Interviewer: The target is molybdopterin synthase catalytic subunit: MLLTKNIISIESDLLKYEKSKPHLLNSGAKSFFVGSLKEKSYFSDKKLIKMHLDIYPNMTELYLKKIKGIYKNKFELNDLFILHRYGDVKLGDILVLICAWSDTRKKAINGVEAALEDIKYNAPFWKKEYFEDGSCLWVEKNT

The starting antibody Fv, with heavy chain (HC) and light chain (LC) each numbered sequentially, is: VH: QVQLKQSGPGLVQPSQSLSITCTVSGFSLSNYDVHWVRQSPGKGLEWLGVISFTGSTAYNTPFTSRLSINKDNSKSQVFFKMNSLQSNDTAIYYCARTDFPFLKFLAYWGQGTLVTVSA VL: DILLTQSPVILSVSPGERVSFSCRASQSIFYFLHWYQQRTNGSPRLLIKYADISEDGIPSRFSGSGSGTDFTLSINSVESEDIADYYCQQGAELPLTFGAGTKLELK

The predicted pose of the binder on its target:
Amino acid sequence: MLLTKNIISIESDLLKYEKSKPHLLNSGAKSFFVGSLKEKSYFSDKKLIKMHLDIYPNMTELYLKKIKGIYKNKFELNDLFILHRYGDVKLGDILVLICAWSDTRKKAINGVEAALEDIKYNAPFWKKEYFEDGSCLWVEKNT
Amino acid sequence: QVQLKQSGPGLVQPSQSLSITCTVSGFSLSNYDVHWVRQSPGKGLEWLGVISFTGSTAYNTPFTSRLSINKDNSKSQVFFKMNSLQSNDTAIYYCARTDFPFLKFLAYWGQGTLVTVSA
Amino acid sequence: DILLTQSPVILSVSPGERVSFSCRASQSIFYFLHWYQQRTNGSPRLLIKYADISEDGIPSRFSGSGSGTDFTLSINSVESEDIADYYCQQGAELPLTFGAGTKLELK
Repeated sequence: MLLTKNIISIESDLLKYEKSKPHLLNSGAKSFFVGSLKEKSYFSDKKLIKMHLDIYPNMTELYLKKIKGIYKNKFELNDLFILHRYGDVKLGDILVLICAWSDTRKKAINGVEAALEDIKYNAPFWKKEYFEDGSCLWVEKNT
Repeated sequence: QVQLKQSGPGLVQPSQSLSITCTVSGFSLSNYDVHWVRQSPGKGLEWLGVISFTGSTAYNTPFTSRLSINKDNSKSQVFFKMNSLQSNDTAIYYCARTDFPFLKFLAYWGQGTLVTVSA
Repeated sequence: DILLTQSPVILSVSPGERVSFSCRASQSIFYFLHWYQQRTNGSPRLLIKYADISEDGIPSRFSGSGSGTDFTLSINSVESEDIADYYCQQGAELPLTFGAGTKLELK
């Protein structure tokens, strides 16, 4: 699973995944990144309360699968986990969870960074920000 | 086997239009982006534009007023049209495919179409 | 637009020699730098993607390295079939941009 409308949880999504993969228990290092929706918008001075994210059905998931394969190979990772939220996201919810397992800490850290940067540059999310005064704004640029 | 085959070479008079058809096989145009690049002695390799798997287009700024890229998914064809050619538009024109949509490296190339704009 | 500067313009080598091609970007492009080979009368051929990942079917003598602004393509033992022009291309943003190329020739 690479995309979900459900609330992302480190315990139920990442740790459950890790337990289901016995070969990851023998990794020397793991690194992970958690991106969350925050109150301050880069595009408005108003307080953000919610974001809606649209995707291209199937194609965005296949894109994530493709880059997972690319960066697993590039950094010689034991595995690379990517889970990105779409749909309605509330303040404080996790937007993206990425984890890399490898034999060395440098490979794990670099693998997470590369996957995150690729998503920033290439992944097509259509974002709509909702503010506490009832207004909203479409945002097409990743931050 | 992925292939991009382009229509043959062209001699174009100044101010006339250029049309090139890129016929693809081994993949569906509904699943991949197709880019256009030209190569000339004066400017080397120059990106012209792209038509996405959805049919959306983006053009390099100097060409936005005279370039049109269209496709027909059912015929496996991409159509390149550029108007108002001048002598500095003499180049080899390529269609090329990315490895996957949203990725920006050109894994497969057509054979090229030499276009000469006569004086 | 992101400018890519390739050096040198021409490399003249004997078969079996090691050779390196340089590409410098005008701003950070992370790993989004790709290398192409073009033989006389041929189309460009993707060699290396994401700075250091070889495309399927590329001989192991080709390798790439670098990130950010400085990138290198290397051939550890040049063969006669490697005589071609070599181009770098950035894929960080549209418009895609290419270096001016480096010509590899035999002495």

Designer: The structures, and every verdict on whether binding strengthens, weakens or holds, are computed rather than measured.

Interviewer: What happens with HC F102G and LC I53L/A92K/E93L?

Designer: HC Phe102 nestles against target Tyr56, Met59, Tyr63 and Pro124. LC Ile53 touches target Lys74, LC Ala92 touches target Tyr121, and LC Glu93 has no steady partner. The design underperforms the start badly in silico. Glycine only grazes target Asn122, while LC Leu53 keeps its contact and LC Lys92 and Leu93 meet target Tyr121. Losing the ring probably costs more than new hydrogen bonds elsewhere repay, though no edit is isolated.

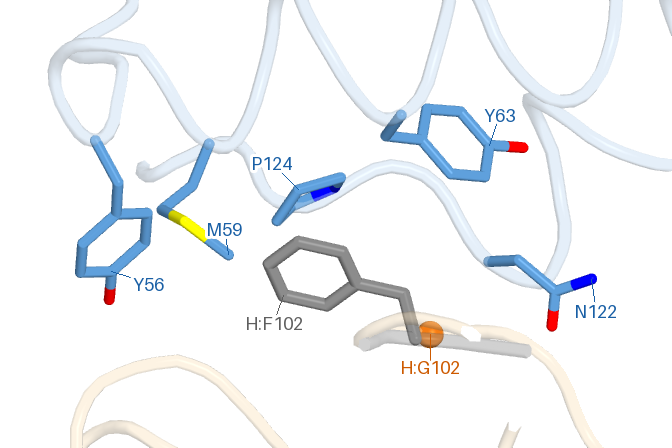
HC F102G, with the old side chain gray, the new residue orange, and target Tyr56, Met59, Tyr63 and Pro124 blue. Only one of the repeated predictions is pictured each time, with dashes for its possible hydrogen bonds; the text goes by what most predictions agree on, which may be fewer bonds.

Interviewer: And HC F100D/K104H with LC Y31W/Y50W?

Designer: HC Phe100 rests on target Leu62, Tyr63 and Lys66, and HC Lys104 hydrogen-bonds to target Asn122. LC Tyr31 touches target Lys74 and Phe75, while LC Tyr50 meets target Ile70 and Tyr71 and makes a backbone hydrogen bond with Lys74. This falls far below the start, with no reliable pose. Putting a charge in place of a packed ring may contribute.

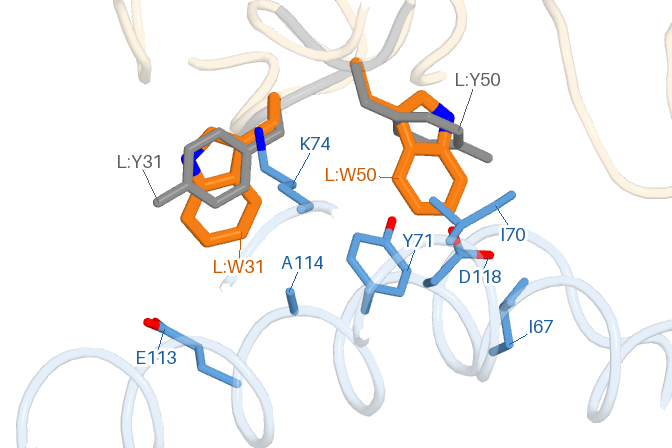
LC Y31W/Y50W, overlaid on the earlier pose near target Ile70, Tyr71 and Lys74.

Interviewer: What about HC F102V with LC F32H?

Designer: HC Phe102 covers the patch around target Tyr63, and LC Phe32 touches target Asp118 and Tyr121. In silico the pair greatly underperforms the start. Its placement is uncertain, but both replacements offer less nonpolar surface, which could weaken packing.

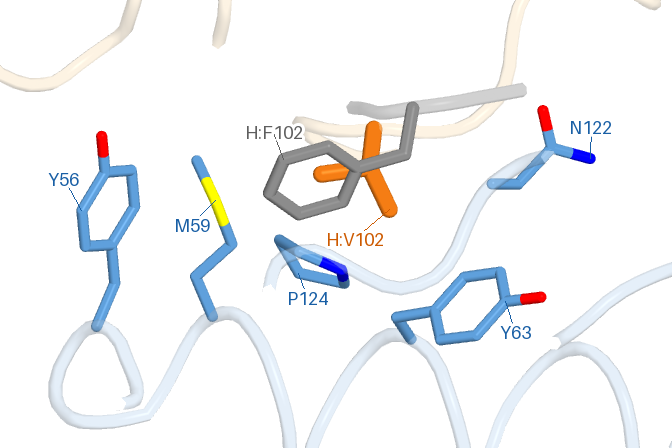
HC F102V beside target Tyr56, Met59 and Tyr63.

Interviewer: How does HC F102Y with LC Y50W fare?

Designer: The original rings sit by target Tyr63 and Tyr71, respectively. The design ranks far behind the start and finds no dependable pose. Staying aromatic is apparently insufficient, as the added hydroxyl or the larger indole may not fit.

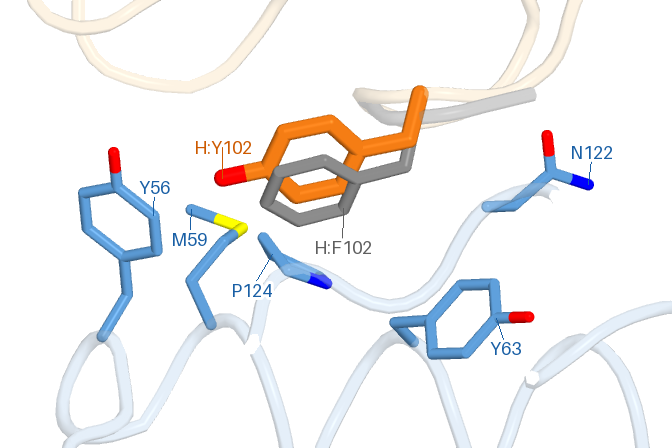
HC F102Y, overlaid on the earlier pose near target Met59, Tyr63 and Pro124.

Interviewer: What does LC Y31L/A92L do?

Designer: The tyrosine lies against target Lys74 and Phe75, the alanine against target Tyr121. This design outperforms the start in silico and becomes the current lead. Both leucines keep those partners, while LC Phe32 trades target Tyr121 for Glu117. Leucine may cover that tyrosine better than alanine does, but either edit could be responsible.

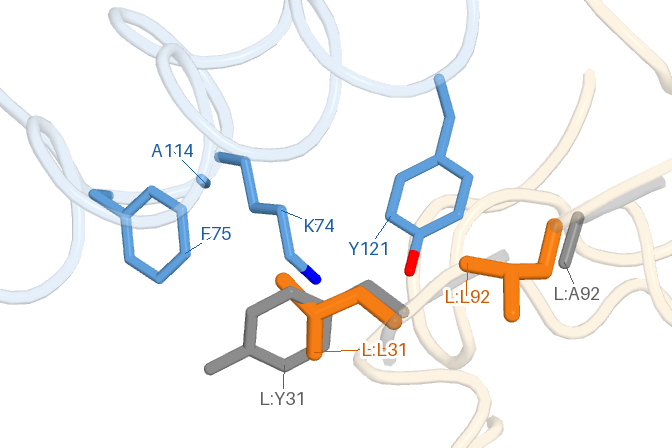
LC Y31L/A92L beside target Lys74, Phe75 and Tyr121.

Interviewer: And HC F100S with LC D52T?

Designer: HC Phe100 now touches target Met59, Leu62, Tyr63 and Lys66, and LC Asp52 forms a salt bridge with target Lys74. The result underperforms the current lead heavily in silico. No trustworthy pose emerges, though serine is unlikely to replace the ring's packing, and threonine lacks the bridge's charge.

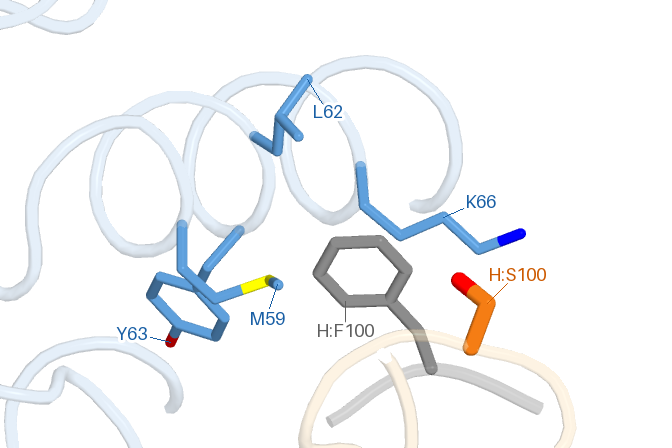
HC F100S, overlaid on the earlier pose near target Leu62, Tyr63 and Lys66.

Interviewer: What comes of HC F102G with LC I53Y?

Designer: HC Phe102 spans target Tyr56, Met59, Tyr63, Asn122 and Pro124, and LC Ile53 touches target Lys74. The design trails the current lead by a wide margin, with its contacts unresolved. Glycine plausibly leaves a hollow where the ring sits.

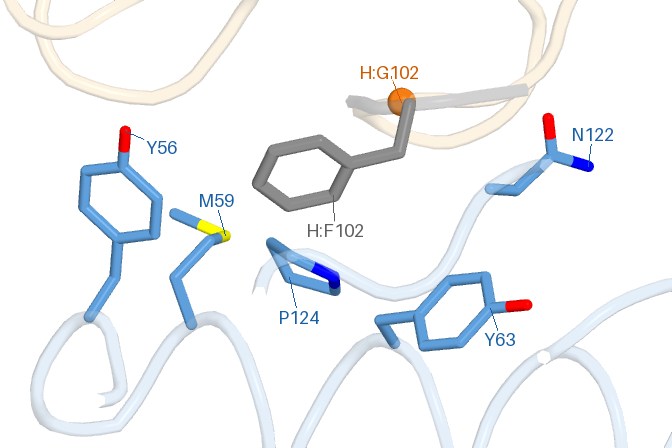
HC F102G, overlaid on the earlier pose near target Tyr63, Asn122 and Pro124.

Interviewer: How about HC F102L with LC L31G/I53Y/L92F?

Designer: HC Phe102 fills that same patch. LC Leu31 touches target Lys74 and Phe75, LC Ile53 shares that lysine, and LC Leu92 meets target Tyr121. Together the edits sharply underperform the current lead in silico. Without a credible pose, I can only suspect lost packing from the smaller residues or crowding from the larger ones.

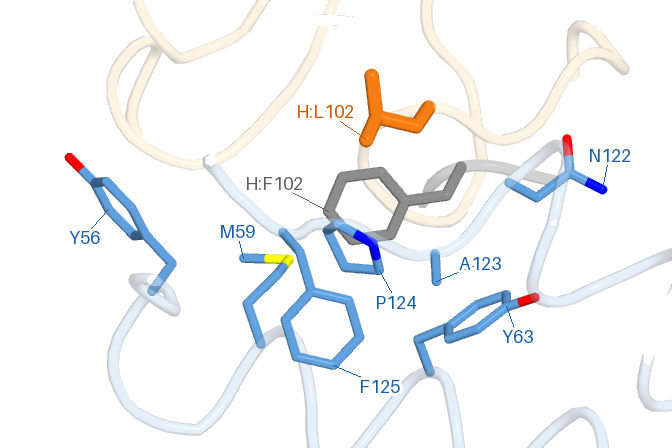
HC F102L beside target Met59, Tyr63, Pro124 and Phe125.

Interviewer: What about HC T54M/T57H/K104Y with LC D52H?

Designer: HC Thr54 touches target Tyr56, and HC Thr57 has no stable contact. HC Lys104 hydrogen-bonds to target Asn122 and the Tyr121 backbone, while LC Asp52 pairs with target Lys74. This ranks far below the current lead and cannot be placed reliably. Disrupting those polar links is one possible cause.

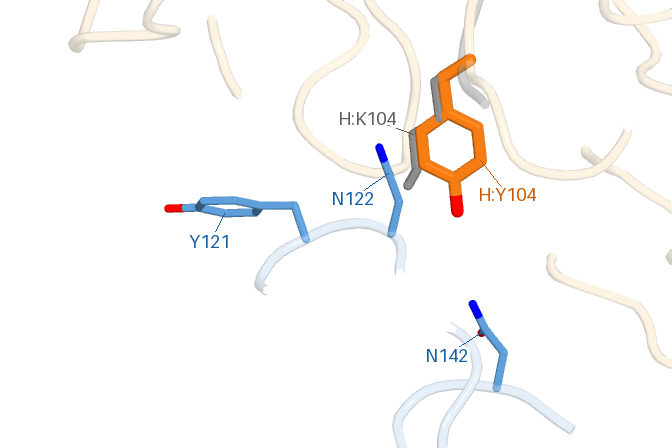
HC K104Y, overlaid on the earlier pose near target Tyr121 and Asn122.

Interviewer: And HC L103K with LC I53L?

Designer: HC Leu103 leans on target Tyr63 and Lys66, and LC Ile53 on target Lys74. In silico, the design underperforms the current lead severely. The pose is uncertain, but the new lysine could be repelled by target Lys66 or be costly to bury.

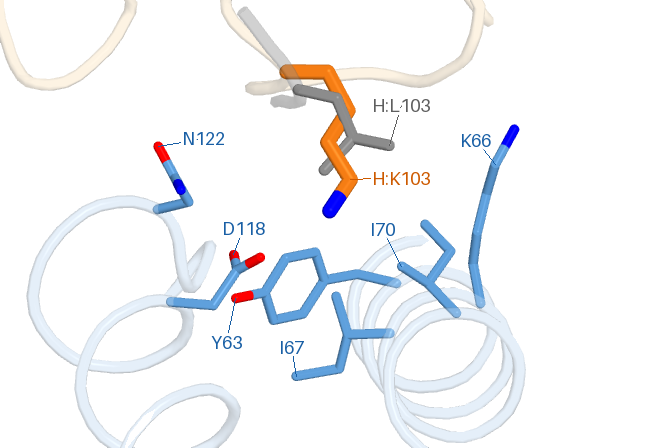
HC L103K beside target Tyr63, Lys66 and Ile67.

Interviewer: Where does HC N31L/F53M/D99T with LC F30L land?

Designer: HC Asn31 grazes target Met59, HC Phe53 covers target Tyr56 and Met59, and HC Asp99 forms a salt bridge with target Lys66. LC Phe30 lies along target Glu113, Ala114 and Glu117. The design lands far behind the current lead, without a clear pose. Removing two contacting rings may matter, though the effects cannot be separated.

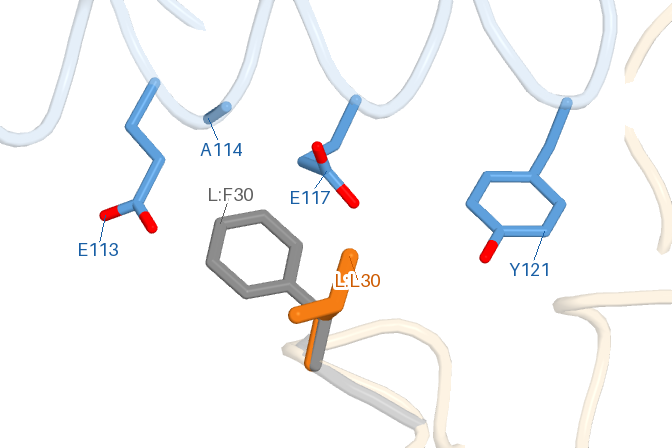
LC F30L, overlaid on the earlier pose near target Glu113, Ala114 and Glu117.

Interviewer: What happens with HC D99E and LC Y50I/I53L/S54L?

Designer: HC Asp99 has its bridge to target Lys66. LC Tyr50 touches target Ile70 and Tyr71, with a backbone hydrogen bond to Lys74. LC Ile53 touches that lysine too, and LC Ser54 has no steady partner. The combination outperforms the current lead in silico and replaces it.

LC Ile50 keeps the hydrogen bond and rests against target Tyr71 and Lys74, and LC Leu53 keeps its contact. Neither HC Glu99 nor LC Leu54 steadily engages the target, so the bridge to Lys66 is gone. LC Leu31 loosens, and HC Phe100 loses target Met59. Isoleucine may suit the helix surface better, but the contacts do not really explain the gain.

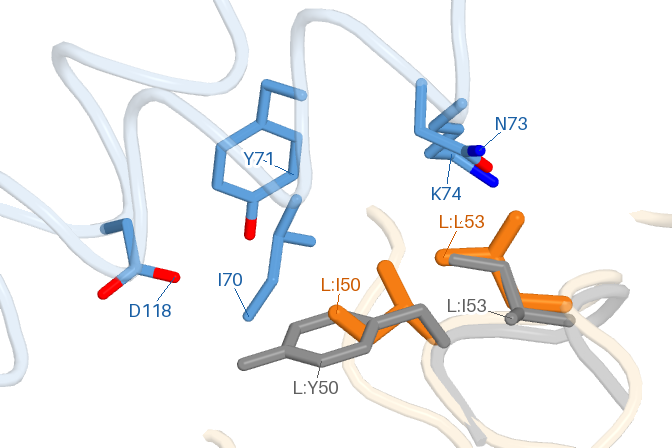
LC Y50I/I53L beside target Ile70, Tyr71 and Lys74.

Interviewer: How does HC F100K with LC F30Y do?

Designer: HC Phe100 now rests on target Lys66, and LC Phe30 on target Glu113, Ala114 and Glu117. The pair underperforms the current lead by a long way in silico, leaving no reliable contacts to read. Lysine facing lysine may be unfavorable, as may the added hydroxyl.

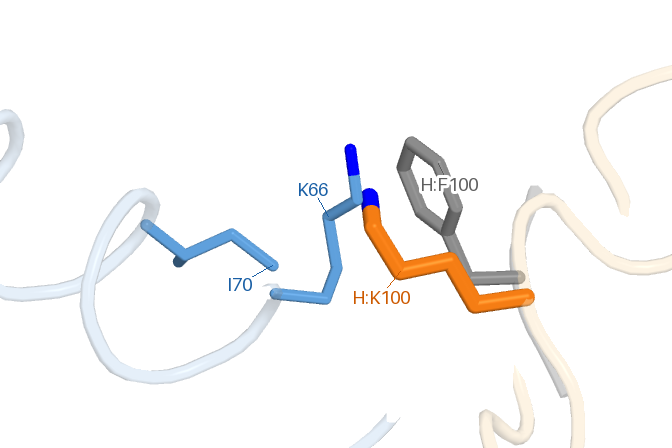
HC F100K, overlaid on the earlier pose near target Lys66 and Ile70.

Interviewer: And HC F100Y with LC L31F?

Designer: HC Phe100 touches target Lys66, while LC Leu31 only brushes target Lys74, Phe75 and Ala114. This falls far short of the current lead, and its pose is unsettled. Both side chains grow, so crowding is plausible.

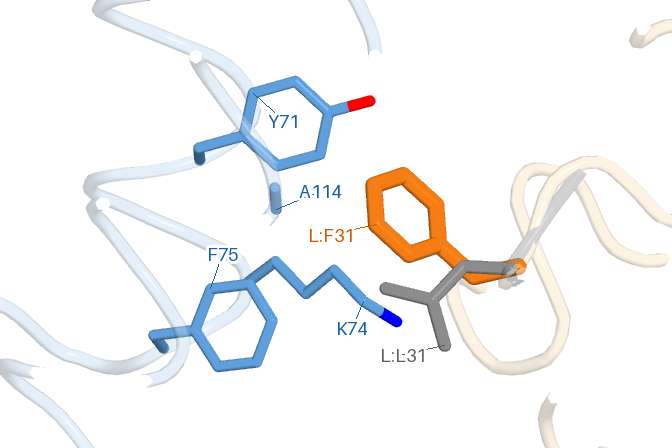
LC L31F, overlaid on the earlier pose near target Lys74, Phe75 and Ala114.

Interviewer: What about HC L103V with LC L53M?

Designer: HC Leu103 contacts target Tyr63 and Lys66, and LC Leu53 contacts target Lys74. In silico this outperforms the current lead, so both edits carry forward. Valine keeps only target Tyr63, and methionine stays on target Lys74. Nearby, HC Phe100 gains target Ile67 and Ile70, and HC Pro101 gains target Leu62. The shorter valine may let the loop settle against the helix, although methionine could also contribute.

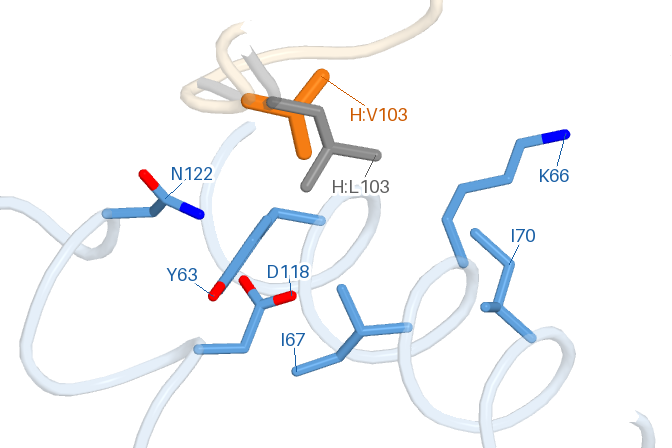
HC L103V beside target Tyr63, Lys66, Ile67 and Ile70.

Interviewer: What does LC F30R/K49R do?

Designer: LC Phe30 lies across target Glu113, Ala114 and Glu117, and framework residue LC Lys49 skims target Ile70. The design strongly underperforms the current lead in silico, with no convincing pose. Arginine might seem suited to those glutamates, but a ring against their nonpolar stems may serve better. The framework edit could also be at fault.

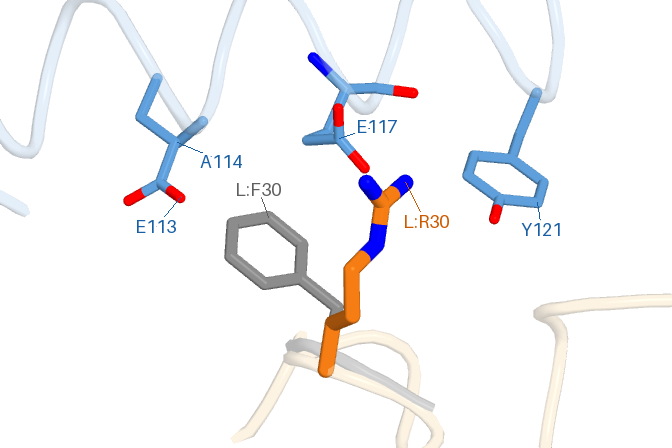
LC F30R, overlaid on the earlier pose near target Glu113, Ala114 and Glu117.

Interviewer: And HC T54S/F102L with LC F30V/L31W?

Designer: HC Thr54 touches target Tyr56, and HC Phe102 touches target Met59, Thr60, Tyr63, Asn122 and Pro124. LC Phe30 covers the stretch around target Ala114, and LC Leu31 meets target Lys74. This ranks far beneath the current lead. Its placement is unresolved, but losing both phenylalanines probably removes useful packing, and tryptophan may be too bulky.

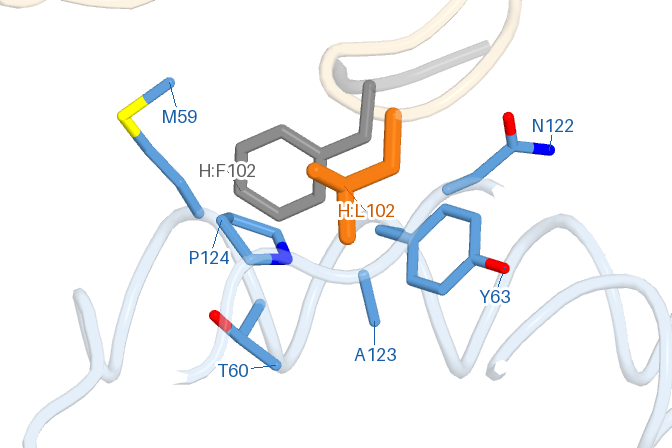
HC F102L, overlaid on the earlier pose near target Met59, Tyr63 and Pro124.

Interviewer: Which design is best overall?

Designer: The one carrying HC D99E/L103V and LC Y31L/Y50I/I53M/S54L/A92L. It far outperforms the start in silico, and its interface is predicted with confidence. Its sequence is: VH: QVQLKQSGPGLVQPSQSLSITCTVSGFSLSNYDVHWVRQSPGKGLEWLGVISFTGSTAYNTPFTSRLSINKDNSKSQVFFKMNSLQSNDTAIYYCARTEFPFVKFLAYWGQGTLVTVSA VL: DILLTQSPVILSVSPGERVSFSCRASQSIFLFLHWYQQRTNGSPRLLIKIADMLEDGIPSRFSGSGSGTDFTLSINSVESEDIADYYCQQGLELPLTFGAGTKLELK

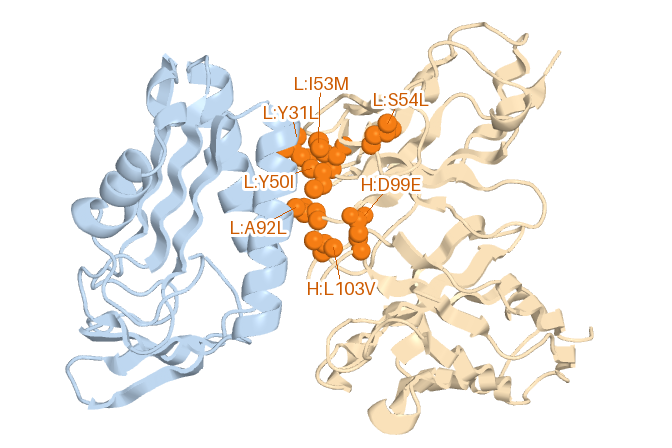
The whole final complex, with the target pale blue, the binder pale orange, and side chains that differ from the start as orange spheres.

Interviewer: What does this target want from a binder?

Designer: The predictions favor a nonpolar HC loop against the target helix from Met59 to Ile70, with phenylalanines at HC 100 and 102, proline between them and a compact valine at HC 103. HC Phe53 and Thr54 cover target Tyr56, and HC Lys104 hydrogen-bonds to target Tyr121 and Asn122.

They also favor nonaromatic, hydrophobic side chains at LC 31, 50 and 53 around target Lys74, with LC Asp52 supplying the opposite charge. LC Phe30, Phe32 and Leu92 cover the target helix from Glu113 to Tyr121. The salt bridge to target Lys66 appears dispensable.

The predictions argue against replacing HC Phe100, HC Phe102 or LC Phe30, even with tyrosine, and against charge at HC 100 or 103 or tryptophan at LC 31 or 50. Every design combines edits, so these preferences are inferred from patterns across designs.